# Fitting a minibinder around a nuclease's phenylalanine

A phenylalanine sits on a helix of our target, a putative pre-16S rRNA nuclease from Chloroflexota, with aliphatic side chains nearby and charged ones farther out. A 63-residue minibinder lays two helices across this site. All structures and effects described here are computed predictions, and real binding may differ.

Target: MNAHTHTRNGRILALDLGEKRIGVAVSDPTQTIASSYGVLKRKSRREDFARIAHIVAEQKAVLLVVGLPITLSGVEGQKATWVRDYTAELSQHLDIPCVFWDESLTTVQAEQSLRMRGIRGKKARERVDAVAAAFILQSYLDAQANRRQSSAQIDDK

Starting binder: DNEEDAEELFLIFLDLFILTITRHFLRFLRSGSFNREDTRRFLRRIIRIVEIFIKLYEQELEQ

This is the structural model for those sequences.
């Protein structure tokens, strides 16, 4: 199998791993459009891995994208180390590859900003988490589409 | 009711957009590389971020 055929088959799932919640997004089967899927309130790793594996199977996902938080200084901090460790363990429970993507929104800061403006509530928090996950996935999909465009131009020479 | 939800949604997207732009801008400043090519690459990334947020905002409105 070659990589070009695989990148156009099946849904991609993305996770935004937060302290209290996991944002989940899913692509369409052509890997063009990301949509929010939902939010998982974190429990134990065992319970969370089971729920993530269920979503992967339910959506027939072919790839898991995990947002990798980068500090404002541009280096990986303790959060990124935790994300890598979490994902390494999670991948042992999945039959699909997992990749990292260097696009992560800090939903805590967004939630705090909304509170300062008087925007509060469970719906607002869930929308922040859902949008963050969808942004990670859409950013990934767009980057992969650009890479294919560049390769096609080279091949057409 | 629906107008209140649309306003809340817009403010959520605006906050996320601003935080995203700020993070990319600060990362660009810390790179220390301000030549024409890197500057153009940064500006193109900002444009793509805008496009992604517009796309996602429109999707949430259709929810």
């Amino acid at each position: 199998m070659n990589a070009h055929t695989h990148t156009r088959n099946g849904r991609i799932l993305a996770l935004d791993l937060g302290e209290k919640r996991i944002g989940v997004a899913v692509s369409d089967p052509t890997q063009t459009i990301a949509s929010s899927y939902g939010v998982l309130k974190r429990k134990s790793r065992r319970e969370d891995f089971a729920r993530i594996a269920h979503i992967v199977a339910e959506q027939k996902a072919v790839l898991l994208v995990v947002g990798l938080p980068i500090t404002l200084s541009g280096v990986e901090g303790q959060k990124a180390t935790w994300v890598r460790d979490y994902t390494a363990e999670l991948s042992q429970h999945l039959d699909i590859p997992c990749v990292f993507w260097d696009e992560s929104l800090t939903t805590v800061q967004a939630e705090q900003s909304l509170r300062m403006r008087g925007i509060r509530g469970k719906k607002a928090r869930e929308r922040v988490d859902a949008v963050a996950a969808a942004f990670i996935l859409q950013s990934y999909l767009d980057a992969q589409a650009n890479r294919r465009q560049s390769s096609a131009q080279i091949d057409d020479k | 009711d629906n107008e209140e939800d649309a306003e809340e949604l817009f403010l959520i997207f605006l906050d996320l957009f601003i935080l995203t732009i700020t993070r990319h801008f600060l990362r660009f400043l810390r790179s220390g590389s301000f030549n024409r090519e890197d500057t153009r690459r940064f500006l193109r990334r900002i444009i793509r971020i805008v496009e992604i947020f517009i796309k996602l905002y429109e999707q949430e409105l259709e929810q």

That phenylalanine is the target's Phe135, and both binder helices touch it. Every mutation is in the binder, and each mutant is compared with the reference, the best design so far.

## 1. L9E

Leu9, on the binder's first helix, only grazes the target's Arg127. My guess from the prediction is that L9E weakens binding.

The mutant has no reliable pose, so the starting design stays the reference. Glutamate might have paired with the arginine, and the contacts don't explain the setback.

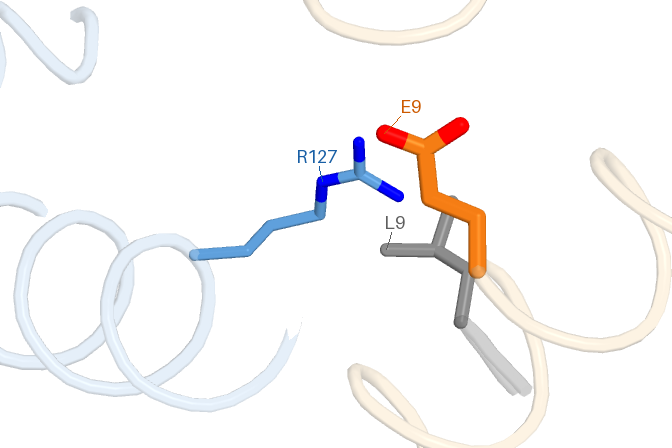
L9E beside the target's Arg127, with the old side chain gray, the new one orange and target residues blue. The close-ups each come from a single predicted structure, whose polar contacts are dashed; the description keeps to bonds found in a majority of the models.

## 2. L19F

Leu19 rests against the target's helical Gln109 and Ala110. If L19F is made, the binder is expected to bind worse.

Again no dependable pose emerges, and leucine stays. A rigid ring may be too bulky this close to the target helix.

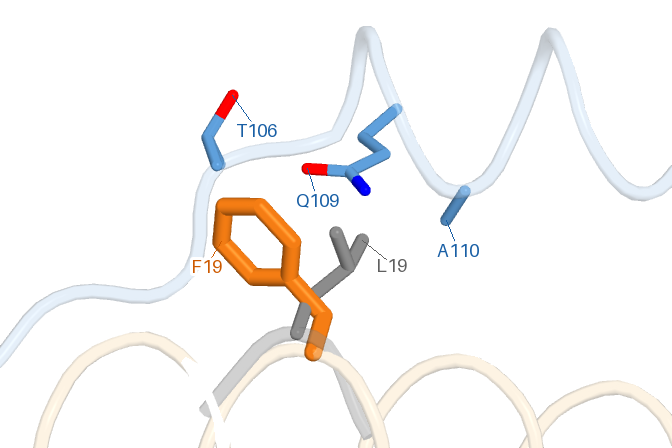
L19F with the target's Thr106, Gln109 and Ala110.

## 3. L11F

Leu11 leans on Ile119 in a target loop. With L11F, the modelled complex seems much more tightly bound, and this becomes the reference.

Phe11 keeps Ile119 and also reaches the target's Arg117. The broad ring probably covers both the isoleucine and the arginine's long side chain. Elsewhere, the binder's Glu8 gains contact with the target's Ala124.

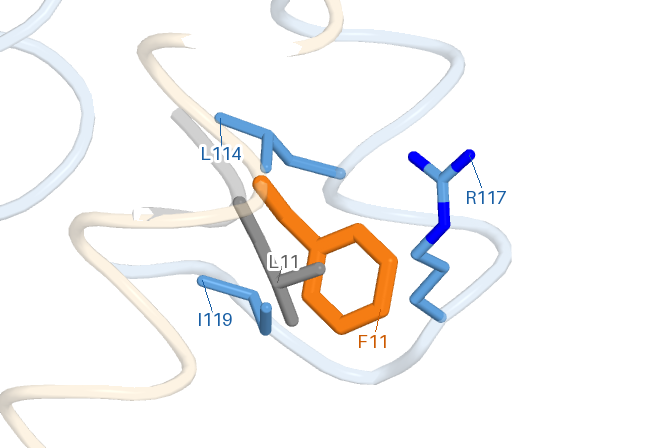
L11F with the target's Leu114, Arg117 and Ile119.

## 4. L26K and R30Y

Late in the first helix, Leu26 touches the target's loop residue Leu72, and Arg30 touches Ser73. My guess, going by the prediction, is that L26K with R30Y strengthens binding. Both join the reference.

Lys26 and Tyr30 keep the same partners, while the binder's Arg27 gains contact with Leu72. Lysine may offer its carbon stem while exposing its charge to water, and tyrosine may lie well against the loop, but their contributions can't be separated.

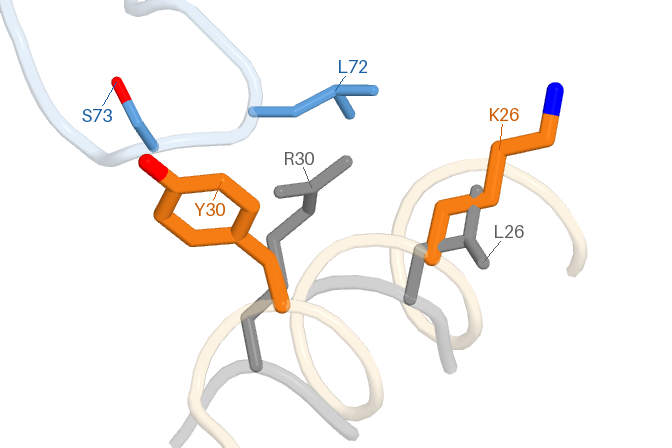
R30Y and L26K with the target's Leu72 and Ser73.

## 5. R23F

Arg23 hydrogen-bonds to the backbone of the target's Ile70. If R23F is made, predicted binding is far worse, so arginine stays.

Phe23 lies against the target's Leu72 and Ser104, but its ring cannot donate that hydrogen bond. The binder's His24 also loses its bond to the target's Glu103. This spot seems to need polar contacts more than extra packing.

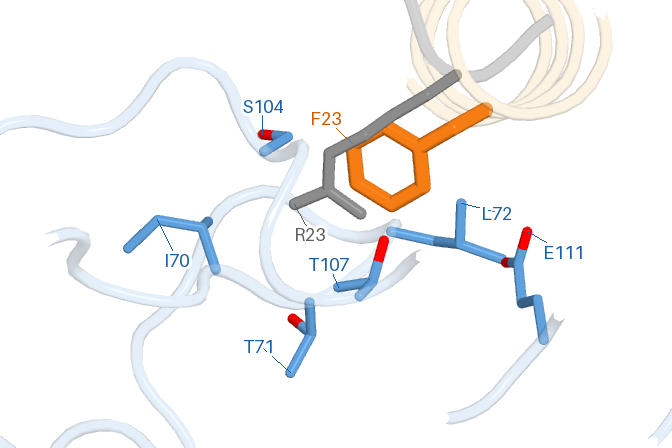
R23F with target residues including Ile70, Thr71, Leu72 and Ser104.

## 6. D15A, L16V, T20K and Q59H

Asp15 touches the target's Ala110, hydrogen-bonds to Ser113 and forms a salt bridge with Arg117. Leu16 contacts the target's Val131, and Thr20 its Leu105 and Phe135. On the second helix, Gln59 touches the target's Ile33 and hydrogen-bonds to Ser35. With all four mutations, the predicted complex seems more tightly bound, and all are carried forward.

Ala15 nestles against the target's Ala110 and Leu114, and Val16 meets Val131, Ala132 and Phe135. Lys20 and His59 keep their predecessors' partners. The binder's Glu7 now pairs with Arg117, and its Glu8 with Arg127. Smaller side chains may let the helix seat more snugly, though no single mutation can take the credit.

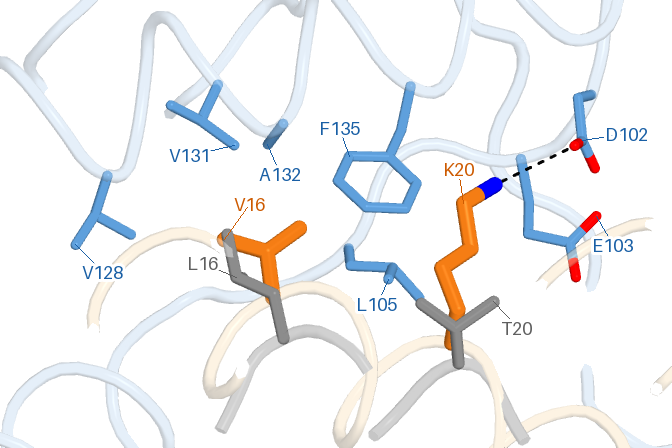
L16V and T20K with target residues including Leu105, Val131, Ala132 and Phe135.

## 7. K55R

Lys55, on the second helix, forms a salt bridge with the target's Asp142. My guess from the prediction is that K55R leaves binding about unchanged.

Arg55 makes the same bridge, suggesting that either long, positive side chain serves. The reference keeps lysine.

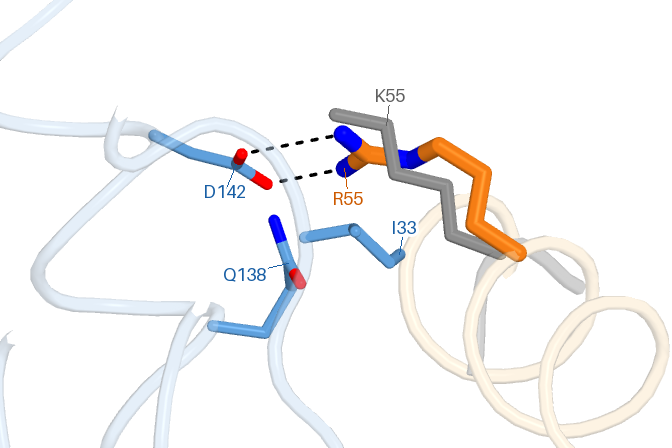
K55R with the target's Ile33, Gln138 and Asp142.

## 8. F11E, A15T, K55N and H59S

Phe11 covers the target's Arg117 and Ile119, and Ala15 sits against its Ala110 and Leu114. Lys55 pairs with the target's Asp142, while His59 contacts its Ile33 and Ser35. If these mutations are made, the binder is expected to bind far worse.

No trustworthy pose results, and none is kept. Losing the ring and the positive charge could both hurt, but the blame can't be apportioned.

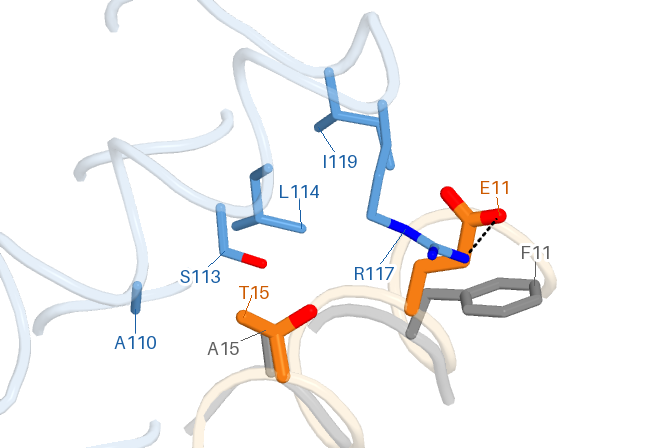
A15T and F11E with target residues including Ala110, Leu114, Arg117 and Ile119.

## 9. K55M

Lys55 still pairs with the target's Asp142. With K55M, the computed complex seems more loosely bound, so lysine remains.

Met55 touches the target's Ile33 and Gln138 but cannot form the salt bridge, and the distant bridge from the binder's Glu7 also disappears. Since arginine was tolerated, charge is probably what matters here.

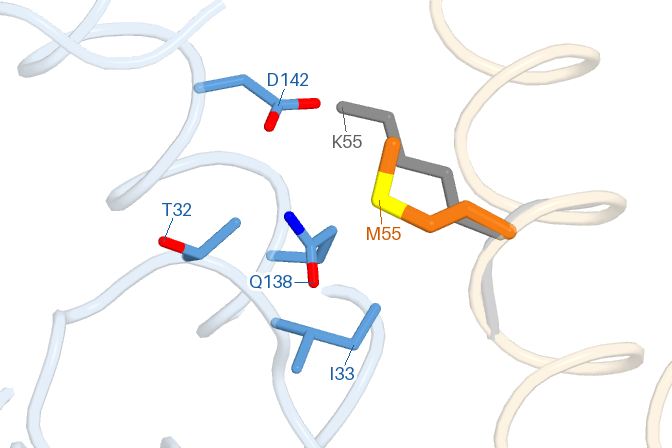
K55M with the target's Thr32, Ile33, Gln138 and Asp142.

## 10. L56M

Leu56 fits among the target's Ala34, Ala134, Phe135 and Gln138. My guess, based on the prediction, is that L56M weakens binding greatly. Leucine stays.

Met56 no longer reaches Ala34, and the binder's Ile52 loses contact with the target's Ser139. Both side chains are hydrophobic, so shape is the likely issue: leucine's fork may fill this hollow better than an unbranched chain.

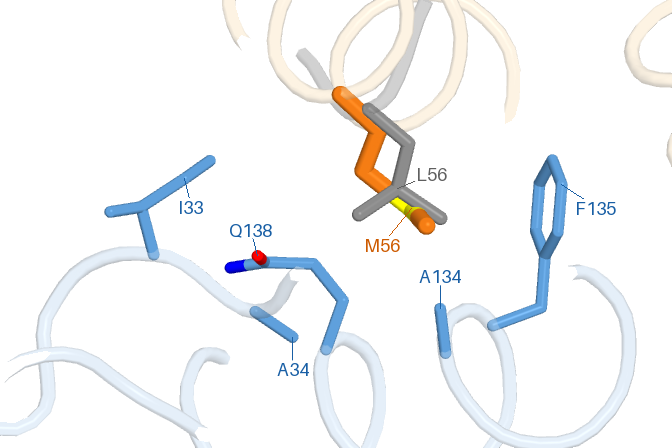
L56M with target residues including Ala34, Ala134, Phe135 and Gln138.

## 11. E8V, A15I, F53W and L56K

Glu8 touches the target's Ile119 and pairs with Arg127, while Ala15 faces its Ala110 and Leu114. Phe53 and Leu56 both press on the target's Phe135. If all four are mutated, predicted binding is far worse, and the reference stands.

The mutant cannot be placed reliably. Added bulk, a lost salt bridge and a charge in the hydrophobic hollow are all plausible causes.

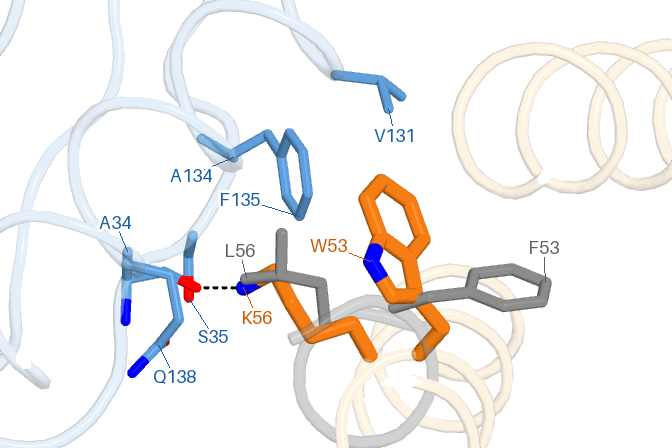
L56K and F53W with target residues including Ala34, Ala134, Phe135 and Gln138.

## 12. E7D, K55Y, L56Y and E60D

Glu7 and Lys55 pair with the target's Arg117 and Asp142, respectively. Leu56 occupies the hollow by the target's Phe135, and Glu60 hydrogen-bonds to its Ser36. With these mutations, the modelled complex seems much more loosely bound, so none is adopted.

There is no convincing pose to inspect. The shorter acids may fall short of their partners, or the tyrosines may crowd the interface and cost it a salt bridge.

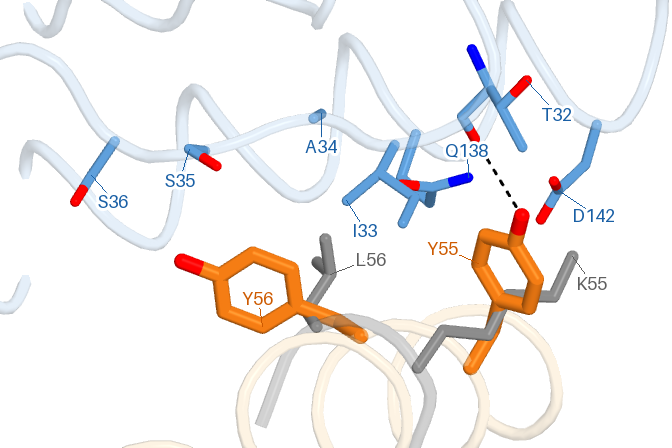
L56Y and K55Y with target residues including Ala34, Ser36, Gln138 and Asp142.

## 13. F17A

Phe17, midway along the first helix, touches the target's Phe135. My guess from the prediction is that F17A strengthens binding, making this the new reference.

Ala17 still touches Phe135. The binder's Ile12 gains the target's Ile119, and its Arg27 pairs with Glu103, although Lys26 and Arg27 leave Leu72. Removing the ring may relieve crowding and let the helix settle.

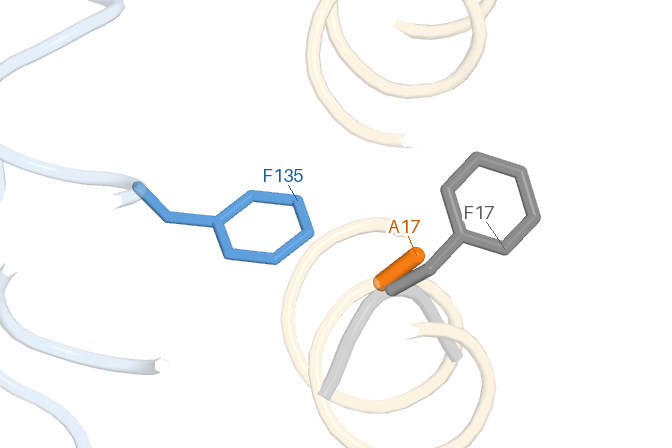
F17A beside the target's Phe135.

## 14. I12R

Ile12 is surrounded by the target's Leu114, Ile119, Arg127, Val128 and Val131. If I12R is made, the binder is expected to bind far worse. Isoleucine stays.

The pose becomes uncertain. Arginine would probably bury a charge in a greasy pocket already bordered by positive residues.

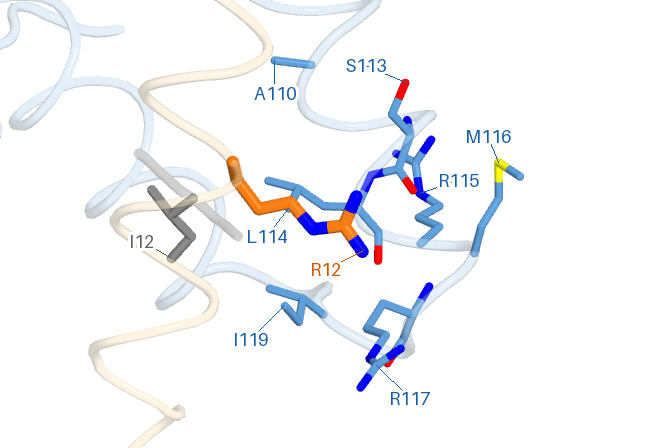
I12R overlaid on the reference pose, with target residues including Leu114, Arg117 and Ile119.

## 15. R23F and L56I

In this reference, Arg23 bonds to the target's Ile70 backbone, pairs with Glu103 and touches Leu72 and Leu105. Leu56 sits in its hollow by the target's Phe135. With R23F and L56I, the predicted complex seems more loosely bound, and neither is kept.

Ile56 retains leucine's partners. Phe23 spreads over the target's Ile70, Thr71, Leu72 and Ser104, but arginine's polar links vanish, as do salt bridges from the binder's Glu7, Lys20 and Arg27. Mutant 5 makes R23F the likelier cause, though L56I is never tested alone.

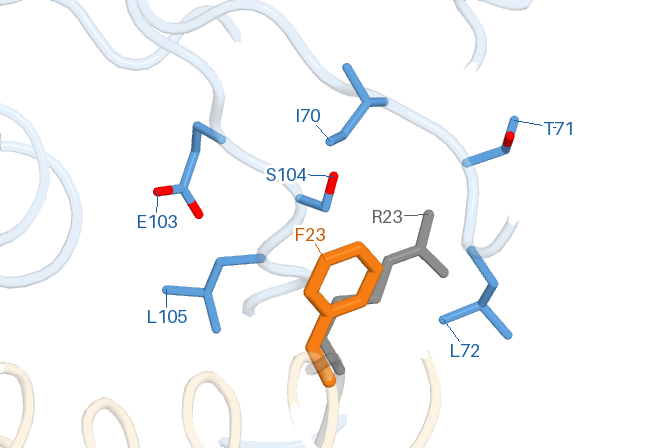
R23F with target residues including Ile70, Leu72, Glu103 and Ser104.

## 16. R23F and F53A

Arg23 holds the target's Ile70 backbone and Glu103, while Phe53 rests on its Phe135. My guess, following the prediction, is that R23F with F53A weakens binding. The reference stands.

Ala53 still touches Phe135. Phe23 again trades polar links for packing, and the binder's Lys20 loses its bridge to the target's Asp102. That trade may explain the result, but the separate effect of F53A is unknown.

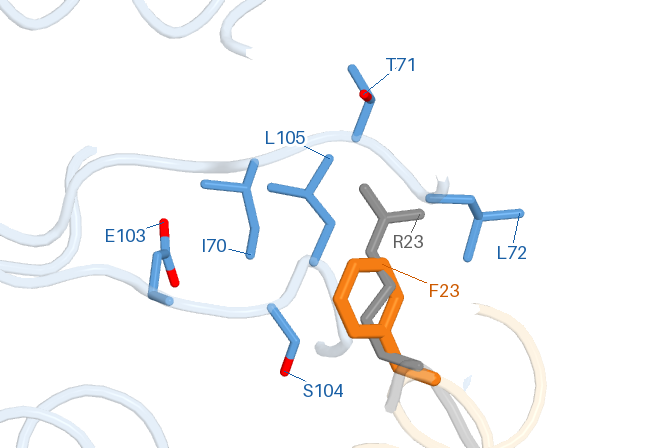
R23F with target residues including Ile70, Thr71, Leu72 and Glu103.

## What this target wants

The best design is mutant 13, carrying L11F, D15A, L16V, F17A, T20K, L26K, R30Y and Q59H. It has a confidently modelled interface and is predicted to bind far better than the start.

Final binder: DNEEDAEELFFIFLAVAILKITRHFKRFLYSGSFNREDTRRFLRRIIRIVEIFIKLYEHELEQ

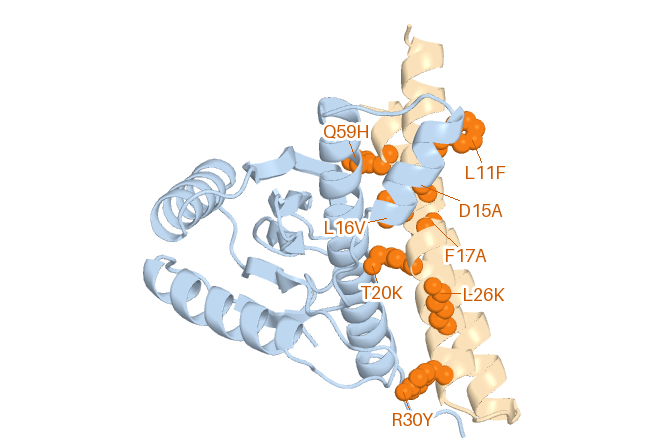
The final complex, with the target pale blue, the binder pale orange and side chains that differ from the start as orange spheres.

The predictions favor a well-fitted hydrophobic center. On the binder, that means an aromatic ring at 11 against the target's Arg117 and Ile119, isoleucine in the pocket at 12, a small residue at 17 and leucine at 56 beside the target's Phe135. Ala15 and Val16 also suit this surface, though they were introduced only as part of a group.

Around that center, the predictions favor matching polar groups: arginine at 23 for the target's Ile70 backbone and Glu103, and lysine or arginine at 55 for its Asp142. The binder's Glu7, Glu8, Lys20 and Arg27 add salt bridges, and its His59 and Glu60 bond to the target's Ser35 and Ser36, though none is tested alone.

They argue against a positive charge at binder position 12, glutamate at 9, phenylalanine at 17, 19 or 23, and methionine at 55 or 56.